Engineer: The target is LOB domain-containing protein 23 from Arabidopsis thaliana: MNPKRCAACKYLRRRCPKDCVFSPYFPPNDPQKFACVHRIYGAGNVSKMLQQLPDQTRAEAVESLCFEAKCRVDDPVYGCVGIIHLLKTQIQKTQNELAKTQAEIAVAQTKLSQTHISDFM

The starting binder is a nanobody, numbered sequentially along its chain: DVQLVESGGGLVQAGGSLRLSCAASGFSVNAFDMYWGRQAPGKGREWVSGISPLSDDTAYASSVKGRFTISRDNAKNTLYLQMNNLKPEDTALYYCAKVSFSGGIPTVYWGQGTQVTVSS

The predicted pose of the binder on its target:
Amino acid sequence: MNPKRCAACKYLRRRCPKDCVFSPYFPPNDPQKFACVHRIYGAGNVSKMLQQLPDQTRAEAVESLCFEAKCRVDDPVYGCVGIIHLLKTQIQKTQNELAKTQAEIAVAQTKLSQTHISDFM
Amino acid sequence: DVQLVESGGGLVQAGGSLRLSCAASGFSVNAFDMYWGRQAPGKGREWVSGISPLSDDTAYASSVKGRFTISRDNAKNTLYLQMNNLKPEDTALYYCAKVSFSGGIPTVYWGQGTQVTVSS
């Protein structure tokens, strides 16, 4: 048994077993992390998914689920899918503007390299 | 290592259908945001469709809504795009993408793509 219940077991009002699938990812000092994930996906669904993943991949999966859940709590209409699309569109727009500016500088100075998108990302 | 391998593209007549597949390895398609995008010759990349982790919440670009359906098969770790009533303007290189977050910073992984050509 863990000496302190993780945020998930505290929220679910249960004892925290030594092999708790949630304990490594939902520390007791961040209760909102679990609350968001539980509200959107449900603890049972998350537990089942984590148990099917290799241990070394679980942290990344939890972080992505937490971000998706937070997006849906904060913006139920659009969620994370809409926000990711908007950010990609903004990145592409900025890259296009940078490329145009660099081309204009090259014409004025008679030298130019291509716009380097990796410097910005 | 994250890998995304698209397949199922080809030549099809207008009004026809294709089903694209994206075989994933190195991660579970059920745990991340997954997307289809496309790029027509001489044009920028266009977002086509997305599906959220764990849930069946889906989103579509207006140009494909009602004709395309995104889905996933968790047992095969594969993402699908069913494309119906295809039009010549759907001609493009189609690719799938995985989005993951670390410390709130999104990282996008892309496949190599599969060509779809729709003839008149």
């Amino acid at each position: 048994m863990n000496p302190k219940r993780c945020a998930a077991c505290k929220y679910l009002r249960r004892r925290c077993p030594k092999d708790c699938v949630f304990s490594p990812y939902f520390p007791p000092n961040d209760p909102q992390k679990f609350a968001c994930v539980h509200r959107i996906y449900g603890a049972g669904n998350v537990s089942k998914m984590l148990q099917q993943l290799p241990d070394q991949t679980r942290a990344e999966a939890v972080e992505s689920l937490c971000f998706e859940a937070k997006c849906r709590v904060d913006d139920p209409v659009y969620g994370c899918v809409g926000i990711i699309h908007l950010l990609k569109t903004q990145i592409q727009k900025t890259q296009n503007e940078l490329a145009k500016t660099q081309a204009e500088i090259a014409v004025a100075q008679t030298k130019l390299s291509q716009t380097h998108i990796s410097d910005f990302m | 290592d994250v890998q995304l391998v698209e397949s199922g593209g080809g030549l099809v007549q207008a009004g026809g259908s294709l089903r694209l597949s994206c075989a994933a390895s190195g991660f579970s398609v059920n745990a991340f945001d997954m997307y289809w995008g496309r790029q027509a010759p001489g044009k920028g990349r266009e977002w086509v469709s997305g599906i959220s982790p764990l849930s069946d919440d889906t989103a579509y670009a207006s140009s494909v809504k009602g004709r395309f359906t995104i889905s996933r098969d968790n047992a095969k770790n594969t993402l699908y795009l069913q494309m119906n009533n295809l039009k010549p303007e759907d001609t493009a290189l189609y690719y799938c993408a995985k989005v993951s977050f670390s410390g709130g910073i999104p990282t996008v992984y892309w496949g190599q793509g599969t060509q779809v050509t729709v003839s008149s």

Analyst: All structures and binding outcomes here are computed, and would need confirming by experiment.

Engineer: How does a candidate with binder Ala31 to Val and Phe32 to Tyr fare against the starting baseline?

Analyst: It is predicted to fare worse. In the baseline's CDR1, Ala31 touches target Met49, and Phe32 lies against target Glu60, Ala61 and Ser64. Both substitutions add bulk, but the candidate has no reliable pose to show which one hurts.

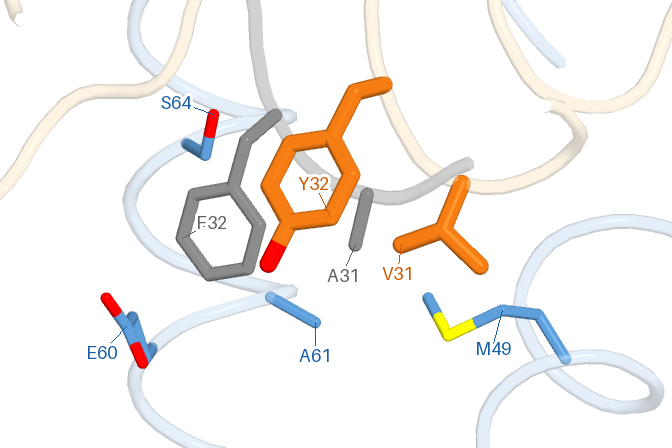
Binder Ala31 to Val and Phe32 to Tyr, with old side chains gray, new ones orange, and target Met49, Glu60, Ala61 and Ser64 blue. Throughout, dashed lines are the polar contacts of just the one model drawn; the text follows the consensus of the predictions, so the two can differ.

Engineer: Would Asp57 to Tyr with Phe101 to Asn compromise the binder's hold?

Analyst: Yes, severely, in the prediction. Binder Asp57 forms a salt bridge with target Arg72, while Phe101 in CDR3 nestles against target Ser64, Phe67, Cys80 and Ile84. No dependable pose emerges, plausibly because a charge pair and a hydrophobic anchor disappear together.

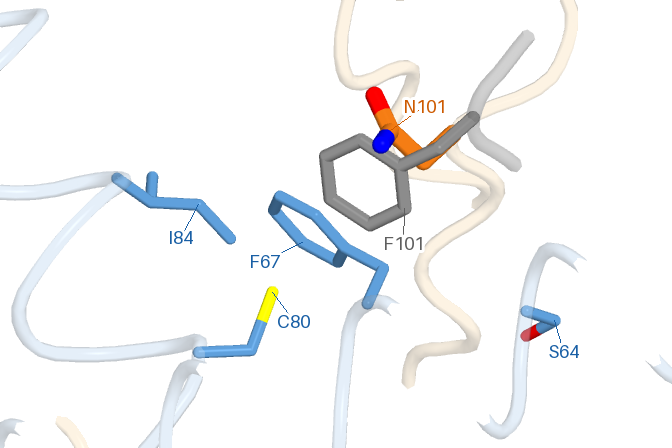
Binder Phe101 to Asn, with target Ser64, Phe67, Cys80 and Ile84.

Engineer: What would you anticipate from binder Pro53 to Arg and Asp57 to Met?

Analyst: A decline in predicted binding. CDR2 gives up the proline resting on target Leu65 and Glu68, along with the charge that pairs with target Arg72. Where the new side chains settle is uncertain.

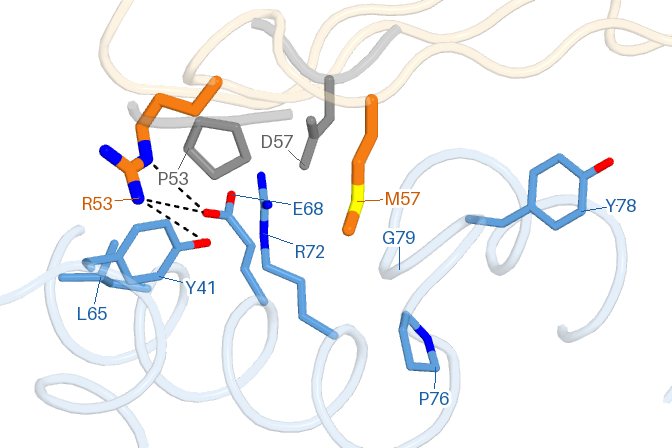
Binder Pro53 to Arg and Asp57 to Met, with target Tyr41, Leu65, Glu68 and Arg72.

Engineer: Do binder Ala31 to Val and Ser52 to Phe favour or disfavour binding?

Analyst: They strongly favour predicted binding, and this becomes the baseline. Val31 keeps target Met49 and also reaches Leu53 and Ala61. Phe52 trades serine's hydrogen bond to target Arg72 for packing against Glu68, Arg72, Tyr78 and Gly79. The pose shifts, bringing binder Trp47 onto target Tyr78 and Val81. Burying more nonpolar surface probably helps, though neither substitution can take sole credit.

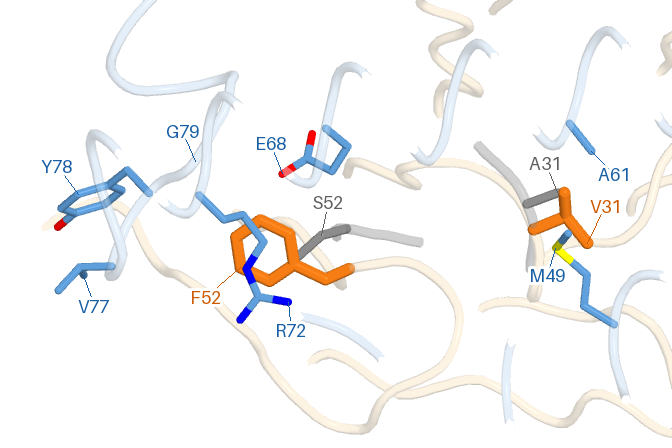
Binder Ala31 to Val and Ser52 to Phe, with target Met49, Ala61, Glu68, Arg72 and Tyr78.

Engineer: Imagine the baseline with Phe52 to Tyr, Ser100 to Asn and Ser102 to Gln. How does its affinity compare?

Analyst: Its computed affinity is much lower. Tyr52 stays on target Arg72 and hydrogen-bonds to the backbone of Val77 and Tyr78, but loses the ring's other packing. Binder Asn100 and Gln102 still meet target Glu60, while binder Val31 leaves target Met49 and Leu53. The new polar bonds may not repay the lost packing.

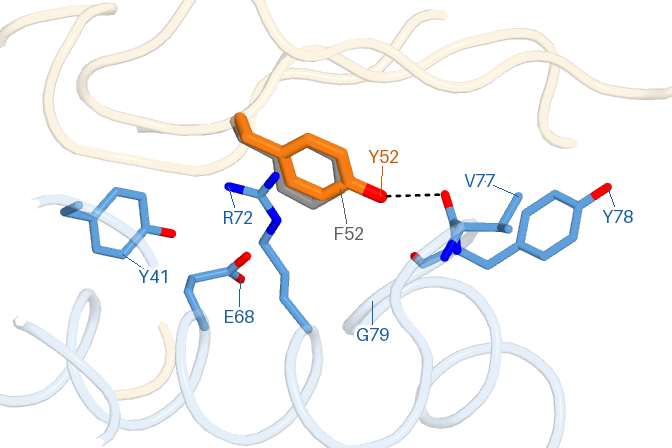
Binder Phe52 to Tyr, with target Glu68, Arg72, Val77 and Tyr78.

Engineer: Would a candidate with Asn30 to Ser and Ile105 to Val be preferred over the baseline?

Analyst: No, predicted binding is about equal, so the baseline stays. Neither binder position holds a lasting contact with the target, before or after, which may be why so little changes.

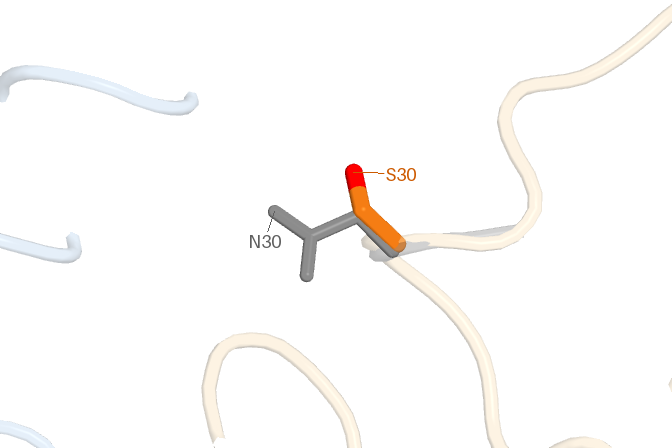
Binder Asn30 to Ser, with no target residue near enough to draw.

Engineer: Briefly, how does the binder fare with Tyr35 to Phe and Ser102 to Arg?

Analyst: Worse, as modelled. Without its hydroxyl, residue 35 no longer meets target Val81, and residue 102 moves from target Glu60 to Glu63. Hydrogen bonds appear from binder Ser100 to target Ser64 and from binder Gly103 to target Glu63, so the contacts don't clearly explain the decline.

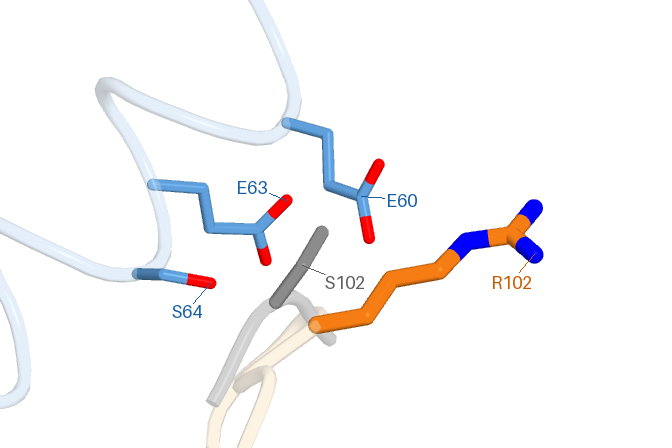
Binder Ser102 to Arg, with target Glu60, Glu63 and Ser64.

Engineer: Are Val31 to Ala, Asp33 to Met and Pro53 to Ala likely to loosen the binder's grip?

Analyst: Yes, a weaker grip is expected. Ala31 retains only target Met49. Met33 removes a negative charge beside target Glu68 and touches Val81 and Ile84. Ala53 gains a backbone hydrogen bond to target Glu68 but gives up proline's packing against Tyr41, Leu65 and Glu68. The losses may outweigh the charge relief.

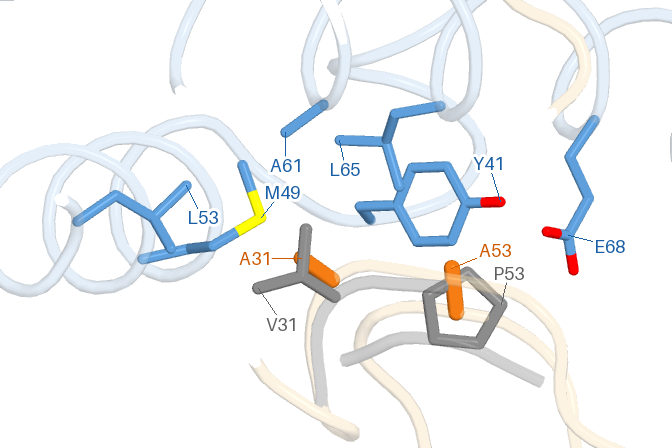
Binder Val31 to Ala and Pro53 to Ala, with target Tyr41, Met49, Leu53, Leu65 and Glu68.

Engineer: What outcome do you expect from binder Ser28 to Thr and Asp33 to Leu?

Analyst: A decline in computed binding. Thr28 only grazes target Leu53, and residue 33 moves from target Glu68 to Val81. Binder Tyr35 and Tyr95 gain hydrogen bonds to target Lys88, but binder Arg45 also approaches that lysine, perhaps replacing one repulsion with another.

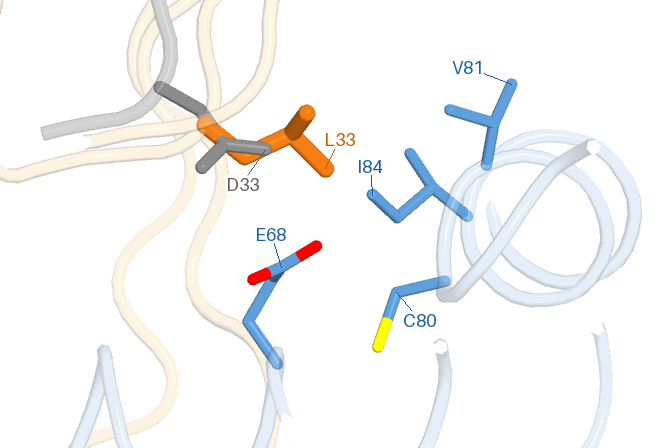
Binder Asp33 to Leu, with target Glu68, Cys80, Val81 and Ile84.

Engineer: Does pairing binder Asp33 to Leu with Pro53 to Ala help or hinder binding?

Analyst: It hinders predicted binding. In a shifted pose, Leu33 meets target Gly82, and Ala53 again exchanges packing for a backbone bond to target Glu68. Binder Tyr35 and Trp47 move onto target Ile83, but contacts with target Leu53 and Tyr78 are lost, apparently a poor trade.

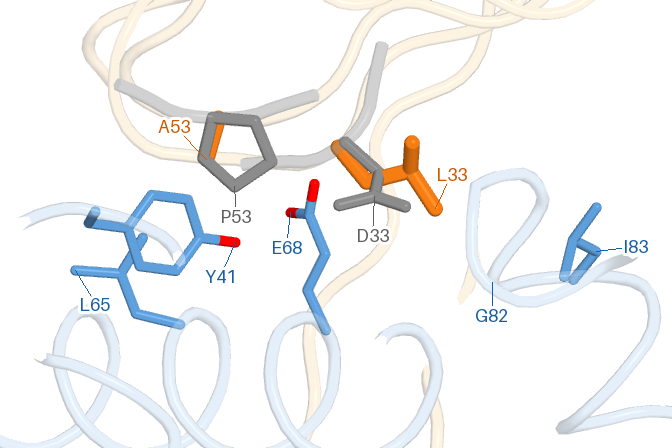
Binder Asp33 to Leu and Pro53 to Ala, with target Leu65, Glu68, Gly82 and Ile83.

Engineer: Suppose the binder differs from the baseline only by Val31 to Leu, Ser102 to Thr and Gly104 to Val. What happens to affinity?

Analyst: It is predicted to fall sharply. In the baseline, Val31 fits among target Met49, Leu53 and Ala61, Ser102 touches target Glu60, and Gly104 skims target Phe67. All three grow, so crowding is possible, but there is no trustworthy pose to confirm it.

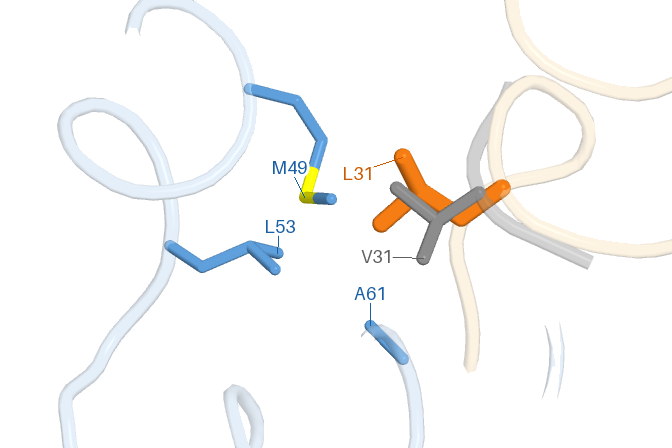
Binder Val31 to Leu, with target Met49, Leu53 and Ala61.

Engineer: Would you choose a binder with Ser28 to Thr, Asp33 to Leu and Asp57 to Ile over the baseline?

Analyst: Yes, it is predicted to bind better, and it becomes the baseline. The pose shifts: Thr28 rests on target Leu53, Leu33 on target Leu87, and Ile57 on target Cys80, giving up the Arg72 salt bridge. Binder Tyr35 reaches target Ile91, and binder Trp47 reaches target Ile84 and Lys88.

The same candidate without Ile57 loses to the same baseline, so Ile57 makes the difference in this combination. It may let the binder settle along the hydrophobic face of that helix.

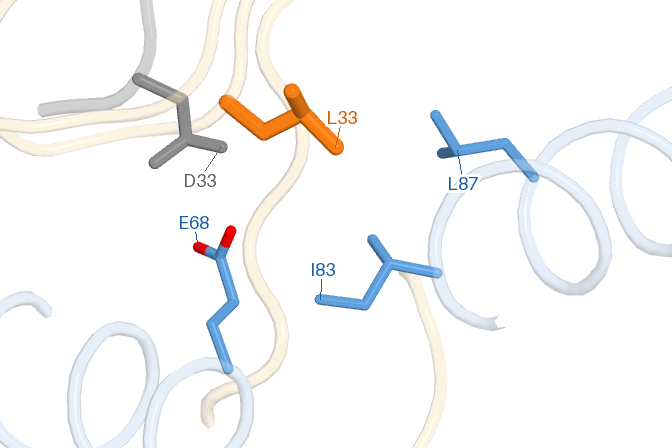
Binder Asp33 to Leu, with target Glu68, Ile83 and Leu87.

Engineer: How does a candidate with Pro53 to Ala and Ile105 to Val compare with this baseline?

Analyst: It fares slightly better in the prediction, and both substitutions carry forward. Ala53 replaces packing against target Leu65 and Glu68 with a backbone hydrogen bond to Glu68; unlike proline, alanine has an amide hydrogen to donate. Binder residue 105 still makes no stable contact, so Ala53 is the likelier contributor, though it isn't isolated. It also appears in losing candidates, so any benefit may depend on context.

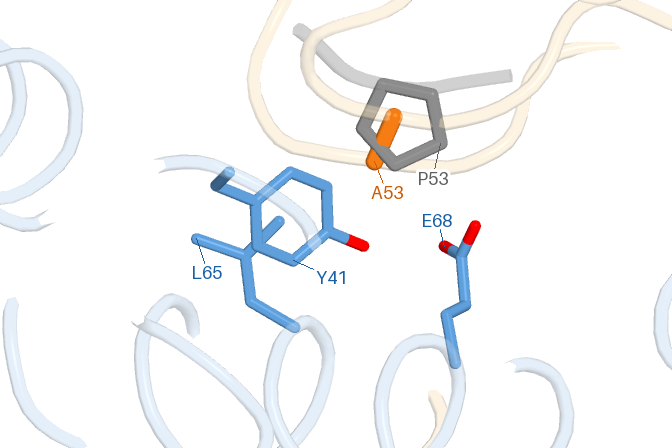
Binder Pro53 to Ala, with target Tyr41, Leu65 and Glu68.

Engineer: Would Gly104 to Trp and Pro106 to Tyr compromise the binder's hold?

Analyst: Probably not; the modelled hold is about the same, and the baseline stays. Trp104 lies against target Phe67 and Leu86, where glycine only brushes Phe67. Tyr106 keeps proline's contacts with target Leu86 and Gln90 but loses Leu87, and binder Ile57 leaves target Cys80. Gains and losses seem to cancel.

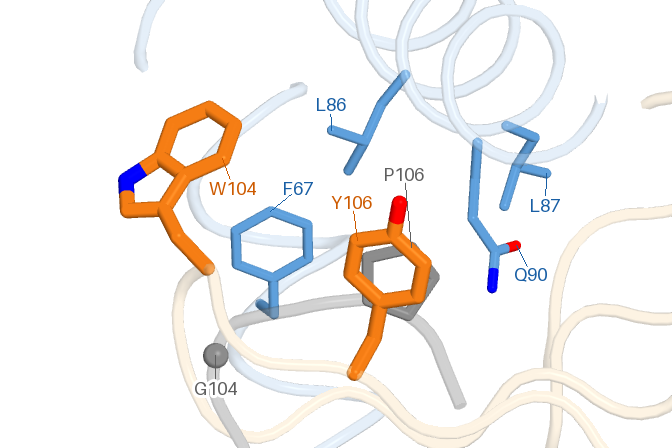
Binder Gly104 to Trp and Pro106 to Tyr, with target Phe67, Leu86, Leu87 and Gln90.

Engineer: What do you anticipate from binder Phe32 to Tyr and Ala53 to Pro?

Analyst: A decline in predicted binding. Tyr32 keeps the ring's contacts and hydrogen-bonds to target Glu60, but binder Lys98 loses its salt bridge to that glutamate. Pro53 packs against target Tyr41, Leu65 and Glu68 at the cost of the backbone bond. Either exchange could be responsible.

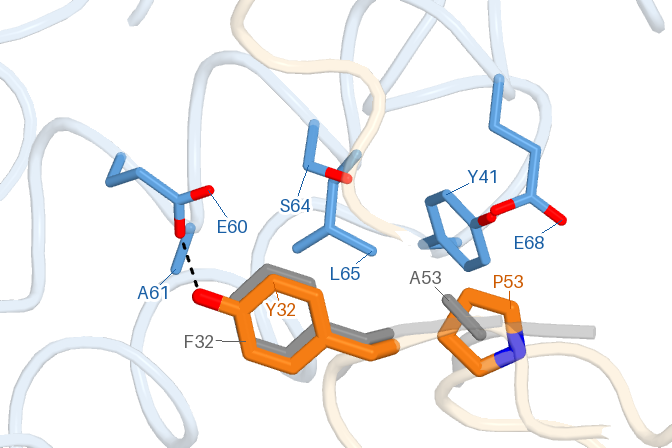
Binder Phe32 to Tyr and Ala53 to Pro, with target Tyr41, Glu60, Ser64, Leu65 and Glu68.

Engineer: Which design comes out best overall?

Analyst: The one carrying Ser28 to Thr, Ala31 to Val, Asp33 to Leu, Ser52 to Phe, Pro53 to Ala, Asp57 to Ile and Ile105 to Val. Its interface is modelled with confidence, and it is predicted to bind far better than the start.

Its sequence is: DVQLVESGGGLVQAGGSLRLSCAASGFTVNVFLMYWGRQAPGKGREWVSGIFALSDITAYASSVKGRFTISRDNAKNTLYLQMNNLKPEDTALYYCAKVSFSGGVPTVYWGQGTQVTVSS

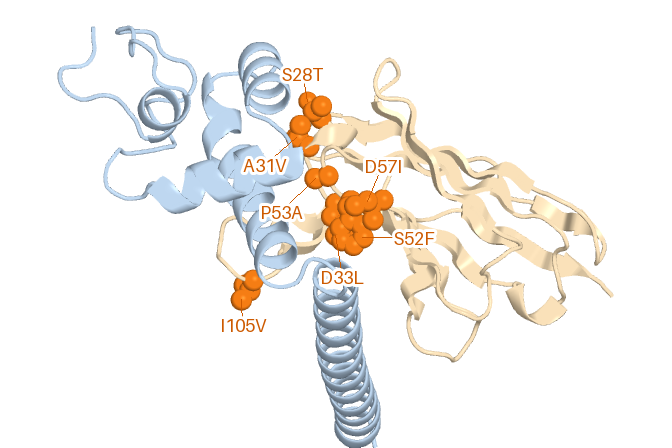
The whole final complex, with the target pale blue, the binder pale orange and side chains that differ from the start as orange spheres.

Engineer: What does this target want from a binder?

Analyst: The predictions favour hydrophobic coverage of target Cys80, Ile83, Ile84, Leu87 and Ile91, supplied by the binder's aromatic Tyr35, Trp47, Phe52 and Phe101 and aliphatic Leu33, Ile57 and Pro106. They also favour a compact valine at binder position 31 against target Met49 and Ala61, with phenylalanine beside it at 32. Target Glu60 takes polar partners, binder Lys98 and Ser100, while target Ser64 and Glu68 bond to the binder's backbone at 101 and 53.

They disfavour candidates with tyrosine at binder position 32 or 52, leucine at 31, or asparagine at 101, although each comes with other substitutions. Extra aromatic bulk at 104 and 106 brings no net gain. Replacing binder Asp33 or Asp57 comes out ahead only where both become aliphatic, so the predictions favour changing those positions together.